# Tuning a nanobody against a DUF2281 protein

The starting design is a nanobody modelled against a DUF2281 domain-containing protein from Actinomycetes, which it meets with all three CDR loops and part of its framework.

Target sequence: MTAQRQTWLVSLDLPIEAPTPAEAVAQFWDYLRELGPDELPAFVSPVEDELAMQAYVGGEQHDLDPEDDD

Starting nanobody: EVQLVESGGGLVQPGGSLTLSCAASGSVFNLIYMAWYRQAPGKKRELVAGILLSGRVNYMDSVKGRFTISRDNAKNSVYLQMNSLRAEDTAVYYCAALALDLGGNPRFYDYWGQGTLVTVSS

Co-folded model of the target and the binder:
Amino acid sequence: MTAQRQTWLVSLDLPIEAPTPAEAVAQFWDYLRELGPDELPAFVSPVEDELAMQAYVGGEQHDLDPEDDD
Amino acid sequence: EVQLVESGGGLVQPGGSLTLSCAASGSVFNLIYMAWYRQAPGKKRELVAGILLSGRVNYMDSVKGRFTISRDNAKNSVYLQMNSLRAEDTAVYYCAALALDLGGNPRFYDYWGQGTLVTVSS
Repeated sequence: MTAQRQTWLVSLDLPIEAPTPAEAVAQFWDYLRELGPDELPAFVSPVEDELAMQAYVGGEQHDLDPEDDD
Repeated sequence: EVQLVESGGGLVQPGGSLTLSCAASGSVFNLIYMAWYRQAPGKKRELVAGILLSGRVNYMDSVKGRFTISRDNAKNSVYLQMNSLRAEDTAVYYCAALALDLGGNPRFYDYWGQGTLVTVSS
């Protein structure tokens, strides 16, 4: 049985305040260069199943759980 | 700092409907993801539905087609429309949010509400 590759939709939403859309885009790229994957949450799902969306930070799934015990 | 306050819980018959609301107050810009979780007695808290600032959504399998999450950015609110309710939907429902602060010291925060009880019973 051949393993099948999947297409993933990966998105990053940055609420950026700027005087123009062009400046917002420039600031977006500056944040990507400066902060990187450890500080920016990315949201990922299979392209055909948006209902499976999960947040990732630093290569790990981020779960909103205030009762997290070690 | 963000405060999340849920409302709209109550007692409803099987097959009925309820709308849950969660209003965010305080420093409410940058809520990039808002979600509803629920916890039934004796069970672990579970994700019910979530919605991004962009409008992308996710749902747990058992509520697909019955529940709809939406958000109103002008009111800083998220809603959960629950239709065709079943006894197994009985739980305390919690609003949660992920905020991304891009100020001088960028970081992200998790926020939680206190919960609203939904009881589905004859």

Numbering runs sequentially along each chain, not by an antibody scheme, and residues belong to the nanobody unless marked as the target's.

Tyr33 in CDR1 and Leu52 in CDR2 cover target Phe43 and Met53, while Arg56 hydrogen-bonds to target Ser11 and Ser45. CDR3 stretches from the target's helical Tyr31 and Leu35 to its loop residues His62 and Leu64. Framework Tyr37 and Trp112 also lean on target Leu64.

All structures and binding effects here come from computation rather than measurement. Each mutant is made from, and compared with, the best design so far, called the working design.

## V57T and F108R

What do threonine in CDR2 and arginine in CDR3 do?

Result: The pair is predicted to be about neutral, so the working design stays. Arg108 gives up phenylalanine's packing on target Val57 and His62 for a hydrogen bond to the backbone of target Glu39. Arg107 gains a salt bridge to that glutamate, but Asp110 loses its hydrogen bond to target His62, so gains and losses may cancel. Thr57, like valine, only grazes the target.

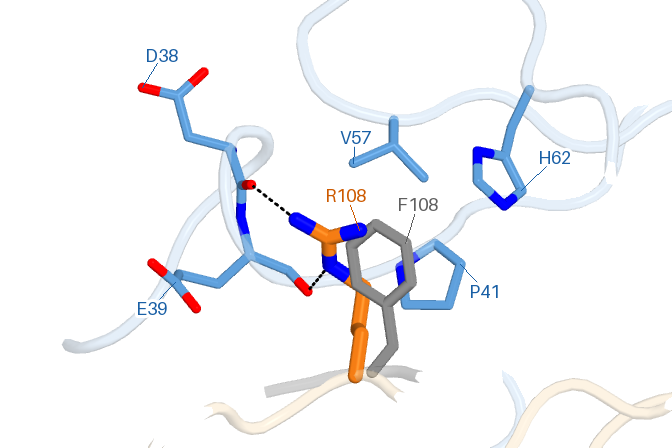
F108R with target Glu39, Val57 and His62, showing the old side chain in gray, the new in orange and target residues in blue. The close-ups each come from a single predicted structure, whose polar contacts are dashed; the description keeps to bonds found in a majority of the models.

## L52K and S54Y

How does CDR2 fare with lysine and tyrosine?

Result: Predicted affinity rises, and this mutant becomes the working design. Lys52 keeps leucine's packing on target Phe43 and Met53, adding a salt bridge to target Asp13 and a hydrogen bond to target Ser11. Its hydrocarbon stem and charged tip plausibly suit a greasy patch with an acidic edge. Tyr54 loses serine's backbone hydrogen bond to target Asp13 and finds no lasting contact. Elsewhere, framework Arg45 gains a salt bridge to target Asp65.

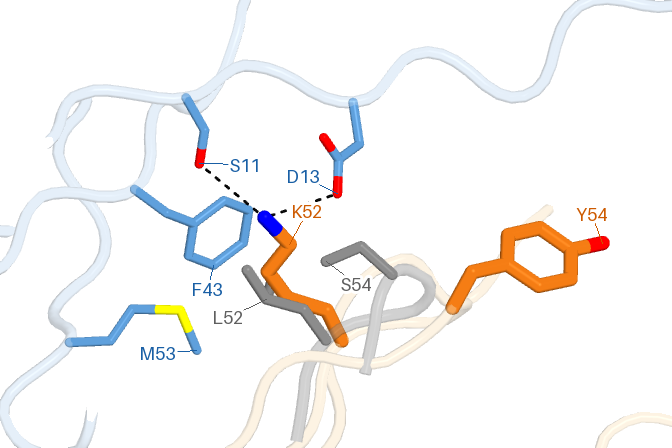
L52K and S54Y with target Ser11, Asp13, Phe43 and Met53.

## K52Y and N58F

What follows from placing two aromatic rings in CDR2?

Result: Predicted affinity falls sharply, and the swaps are dropped. The mutant cannot be placed reliably on the target, so its contacts are unknown. Tyrosine cannot supply lysine's salt bridge to target Asp13, but replacing Asn58, which lay against target Leu51 and Met53, could also matter.

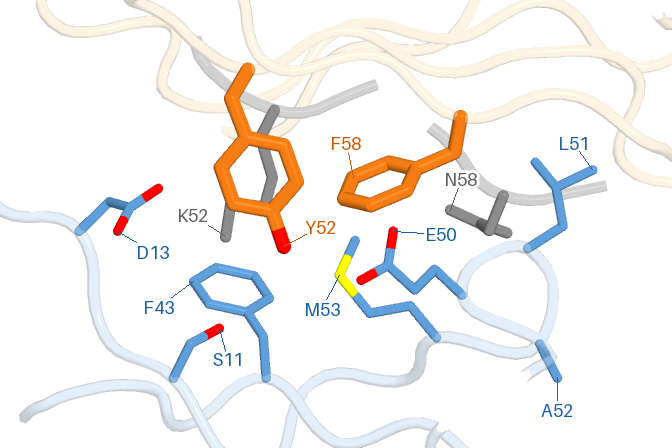
K52Y and N58F with target Asp13, Phe43, Leu51 and Met53.

## L53I and L102M

Does exchanging leucines in CDR2 and CDR3 for other hydrophobic residues matter?

Result: The exchange is computed to be unfavorable and is not kept. Ile53 still rests on target Pro15, and Met102 retains the packing and backbone hydrogen bond with target Tyr31 while also reaching that proline. Ile32 slips off target Pro41 and Phe108 off target His62, but the contacts offer no clear explanation.

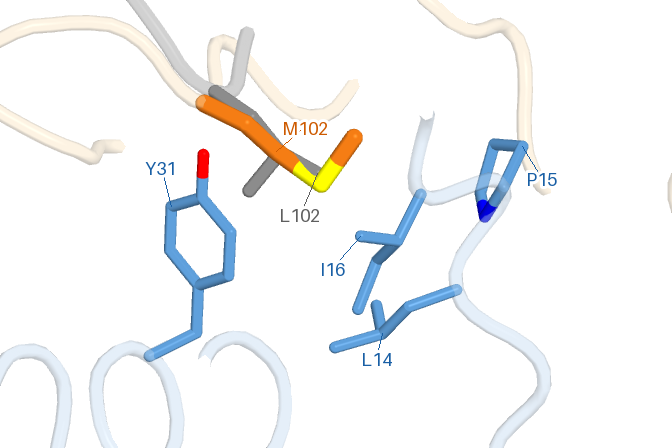
L102M with target Leu14, Pro15 and Tyr31.

## L53Q and P106N

What happens when CDR2 and CDR3 each receive an amide?

Result: Predicted affinity rises greatly, making this the working design. Gln53 only brushes target Pro15, where leucine packed, and Asn106 keeps proline's contact with target Leu35. The backbone hydrogen bond to target Tyr31 passes from Leu102 to Gly103, and Leu102 reaches target Leu14. Removing the rigid proline may let CDR3 settle differently, though either swap could contribute.

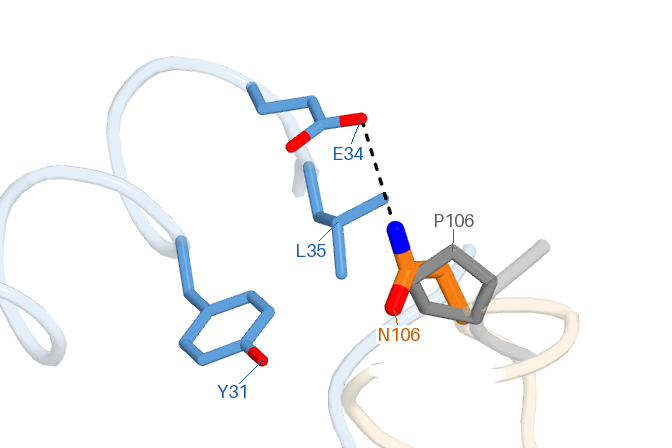
P106N with target Tyr31, Glu34 and Leu35.

## N30S and N106P

How does serine in CDR1 combine with proline's return to CDR3?

Result: The combination is predicted to be strongly deleterious and is set aside. Ser30 loses most of asparagine's contact with target Pro15. Pro106 still meets target Leu35, but Leu102 resumes its backbone bond to target Tyr31, suggesting that position 106 influences the loop's shape. Tyr37 also loses a hydrogen bond to target Asp63.

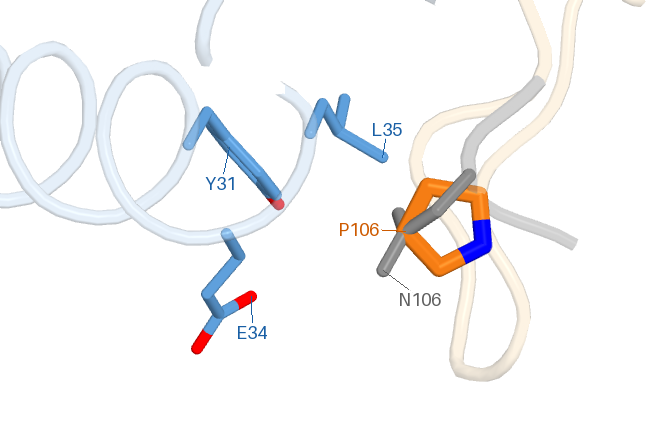
N106P with target Tyr31, Glu34 and Leu35.

## V57I and N106F

What do larger, greasier side chains in CDR2 and CDR3 bring?

Result: Predicted affinity falls steeply, leaving the working design unchanged. Ile57 remains peripheral. Phe106 covers target Tyr31 as well as Leu35, but Gly103 loses its backbone bond to that tyrosine. The added packing may come at the expense of loop geometry.

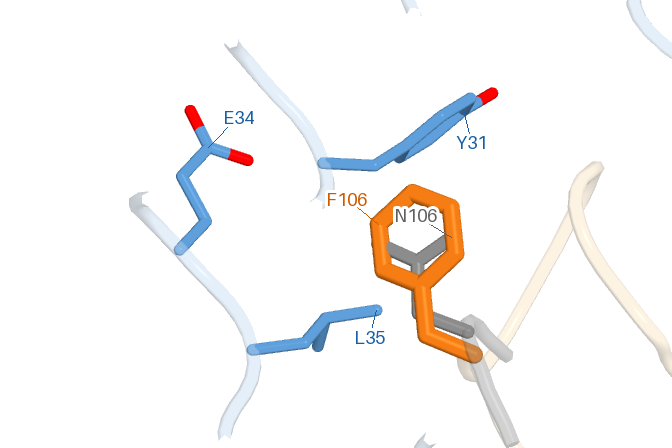
N106F with target Tyr31, Glu34 and Leu35.

## L98I and F108H

How does CDR3 respond to isoleucine and histidine?

Result: This mutant is computed to be unfavorable and is discarded. Ile98 keeps leucine's contacts and adds target His62. His108 hydrogen-bonds to target Glu39 but gives up packing on target Pro41, Val57 and His62. Tyr37 also loses its hydrogen bonds to target Asp63 and the Leu64 backbone, and these losses may outweigh the gains.

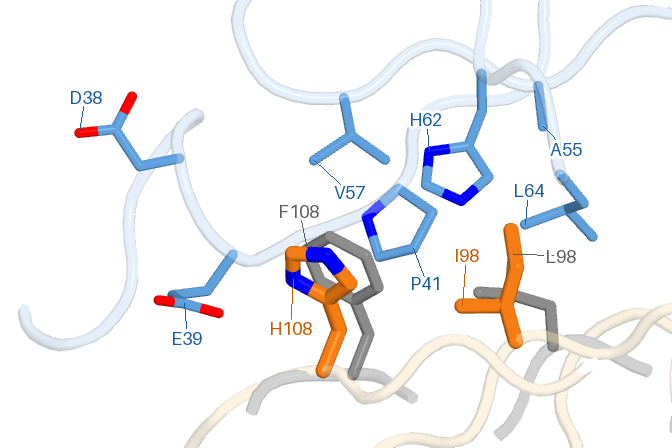
F108H and L98I with target Glu39, Pro41, Val57, His62 and Leu64.

## K52L and N106G

What comes of restoring leucine in CDR2 and putting glycine in CDR3?

Result: A large fall in predicted affinity rules the pair out. Leu52 covers target Phe43 and Met53 but cannot make lysine's polar bonds to target Ser11 and Asp13. Gly106 scarcely reaches target Leu35, and the backbone bond to target Tyr31 shifts from Gly103 back to Leu102. Either swap could be responsible.

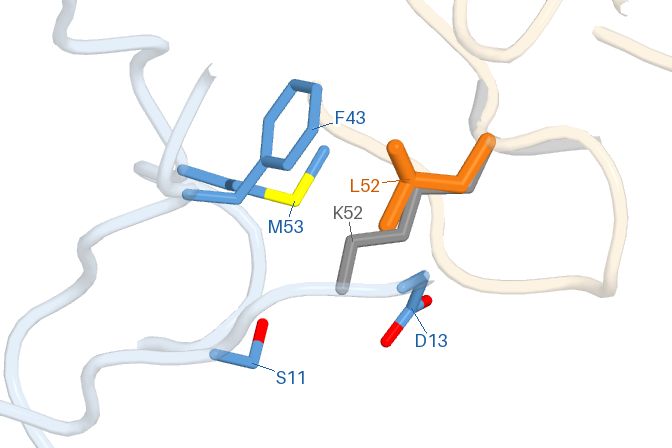
K52L with target Ser11, Asp13, Phe43 and Met53.

## G103Y and D110S

What if CDR3 gains a ring and sheds a negative charge?

Result: The swaps are predicted to be highly deleterious, and neither is kept. Tyr103 lacks glycine's backbone bond to target Tyr31 and only skims the surface, perhaps because the loop needs glycine's flexibility. Ser110 stays against target Leu64 but loses aspartate's hydrogen bond and packing with target His62.

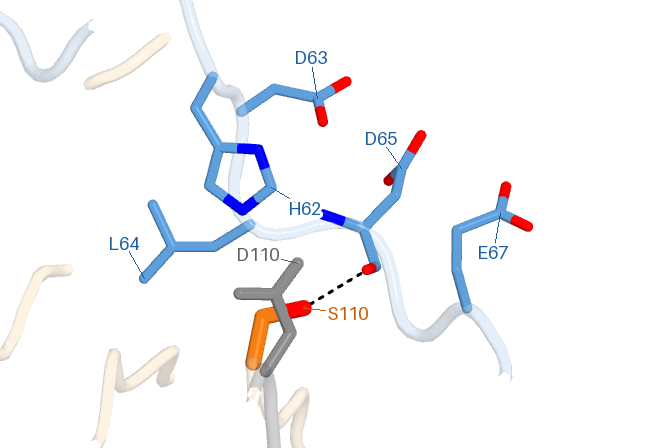
D110S with target His62, Asp63 and Leu64.

## Y33F and D110E

What is the effect of removing a CDR1 hydroxyl and lengthening a CDR3 acid?

Result: Together they are computed to be very unfavorable, so the working design stands. Phe33 keeps target Phe43 and Met53 but loses target Leu64. Glu110 still hydrogen-bonds to target His62 without packing against it, and Tyr37 loses its bonds to target Asp63 and Leu64. Even conservative swaps appear able to unsettle the fit along this target loop.

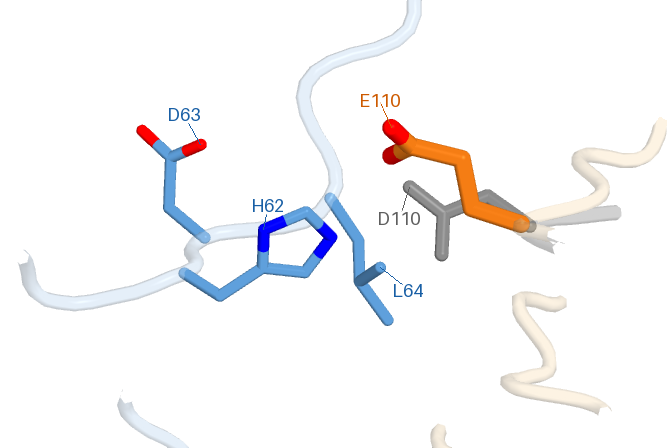
D110E with target His62, Asp63 and Leu64.

## R56K and L102V

How do shorter side chains of similar chemistry perform in CDR2 and CDR3?

Result: Predicted affinity falls, and the mutant is dropped. Lys56 forms a salt bridge with target Glu50 but abandons arginine's hydrogen bond to target Ser45 and its packing on target Leu9 and Met53. Val102 misses target Leu14, and Gly103 loses its bond to target Tyr31. Reach may matter at both positions.

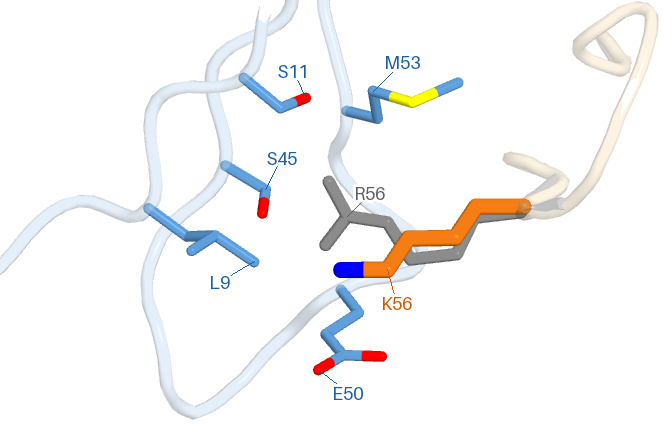
R56K with target Leu9, Ser45, Glu50 and Met53.

## N58W and F108N

What happens when CDR2 gains an aromatic residue and CDR3 loses one?

Result: The mutant is predicted to be strongly deleterious and goes no further. Trp58 extends asparagine's contact with target Met53 to target Leu51 and Ala52. Asn108 hydrogen-bonds to target Glu39 but leaves target Pro41, Val57 and His62. As in the His108 mutant, Tyr37 loses its hydrogen bonds, which may contribute.

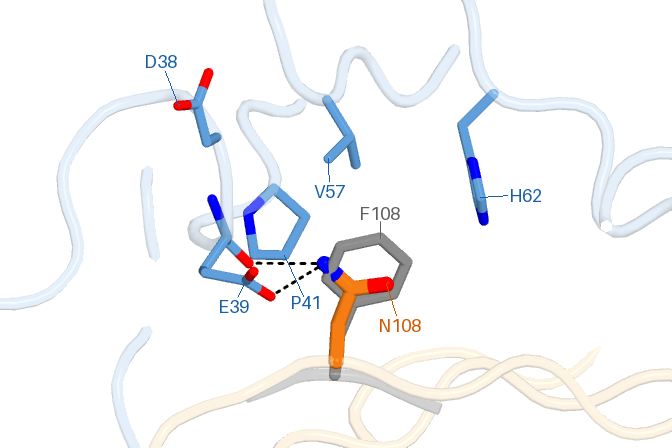
F108N with target Glu39, Pro41, Val57 and His62.

## L102K and N106Y

How do lysine and tyrosine fare in the middle of CDR3?

Result: They are computed to be highly unfavorable and are not retained. Lys102 trades packing on target Leu14 and Tyr31 for a salt bridge to target Glu17, while Tyr106 lies on target Tyr31 instead of Leu35. A charge pair may be poor compensation for those hydrophobic contacts.

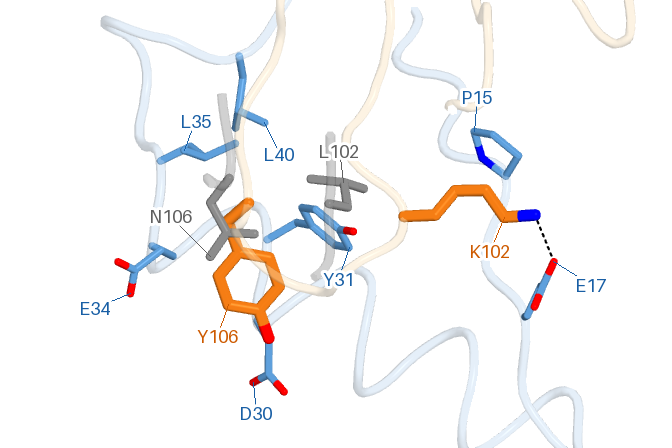
N106Y and L102K with target Glu17, Tyr31 and Leu35.

## V57R and N58A

What do neighboring swaps to arginine and alanine do in CDR2?

Result: Predicted affinity falls a long way, and the working design stays. Arg57 remains at the fringe, while Ala58 keeps target Met53 and adds target Leu51. These local contacts do not explain the drop, although Arg56, Phe108 and Asp110 each lose some packing.

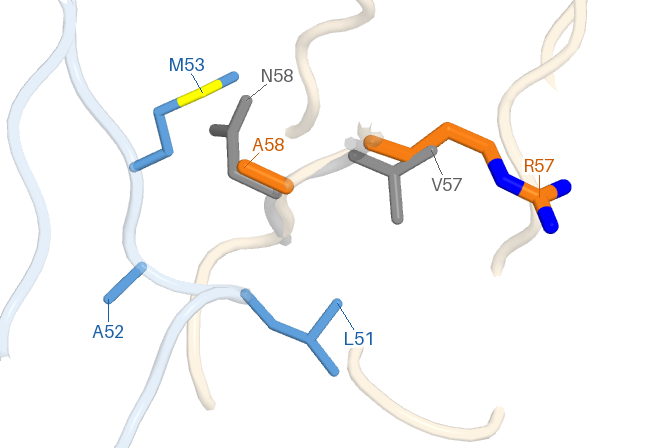
N58A and V57R with target Leu51, Ala52 and Met53.

## Y54G and F108R

How does glycine in CDR2 combine with arginine in CDR3?

Result: The pair is predicted to be beneficial and enters the working design. Gly54, like tyrosine, hardly meets target Asp13, but neighboring Gln53 now rests on target Asp13 and Pro15, while Lys52 loses its bond to target Ser11. Arg108 leaves target Pro41, keeps packing on target Glu39 and Val57, and adds a backbone hydrogen bond to that glutamate and a hydrogen bond to target His62. F108R was about neutral alongside V57T, so its surroundings or the glycine may make the difference.

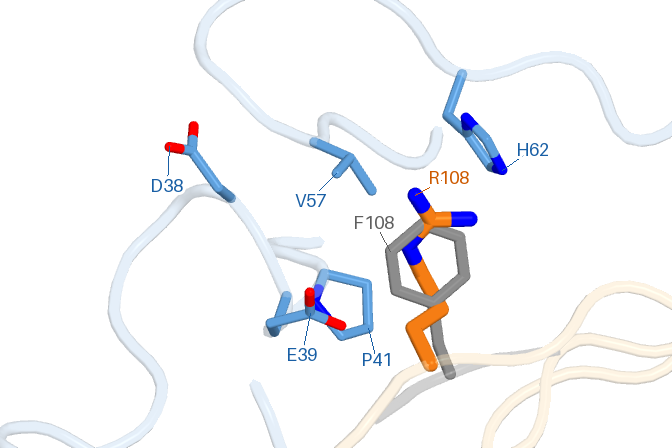
F108R with target Glu39, Val57 and His62.

## The design with L52K, L53Q, S54G, P106N and F108R

This working design is the best overall, with a confidently modelled interface and predicted affinity far above the start.

Final nanobody: EVQLVESGGGLVQPGGSLTLSCAASGSVFNLIYMAWYRQAPGKKRELVAGIKQGGRVNYMDSVKGRFTISRDNAKNSVYLQMNSLRAEDTAVYYCAALALDLGGNNRRYDYWGQGTLVTVSS

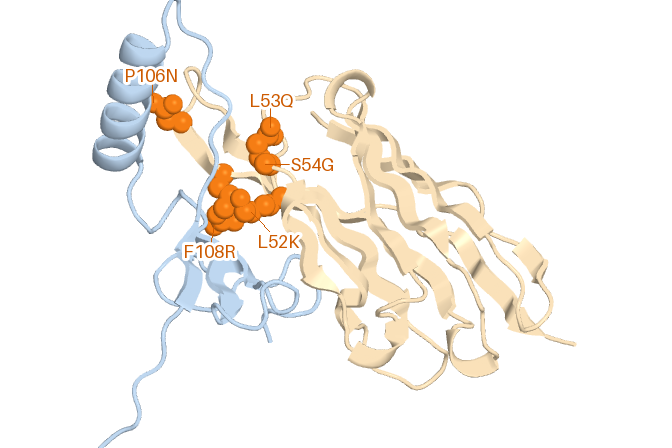
The whole final complex, with the target pale blue, the nanobody pale orange and side chains that differ from the start as orange spheres.

## What this target wants

The predictions favor hydrophobic cover on target Phe43 and Met53, bordered by polar bonds. Ile32, Tyr33 and Lys52 supply cover, with lysine also pairing with target Asp13, and Arg56 reaches target Ser11 and Ser45.

Beside the target's helix, they favor hydrophobic Leu102, flexible Gly103 and Asn106, which in the final design hydrogen-bonds to target Glu34. Position 108 does best with phenylalanine or arginine, both able to reach target Val57 and His62. The target's loop from His62 to Pro66 is held by the short acid Asp110, aromatic Tyr37 and Trp112, and positively charged Arg45, so the framework deserves attention too.

Because swaps come in pairs, these preferences are inferences. The predictions argue against removing the charge at 52, shortening Arg56, replacing Asn58, Leu102, Gly103 or Asp110, and putting proline, glycine or an aromatic residue at 106. They generally favor new polar bonds where most of the existing packing survives.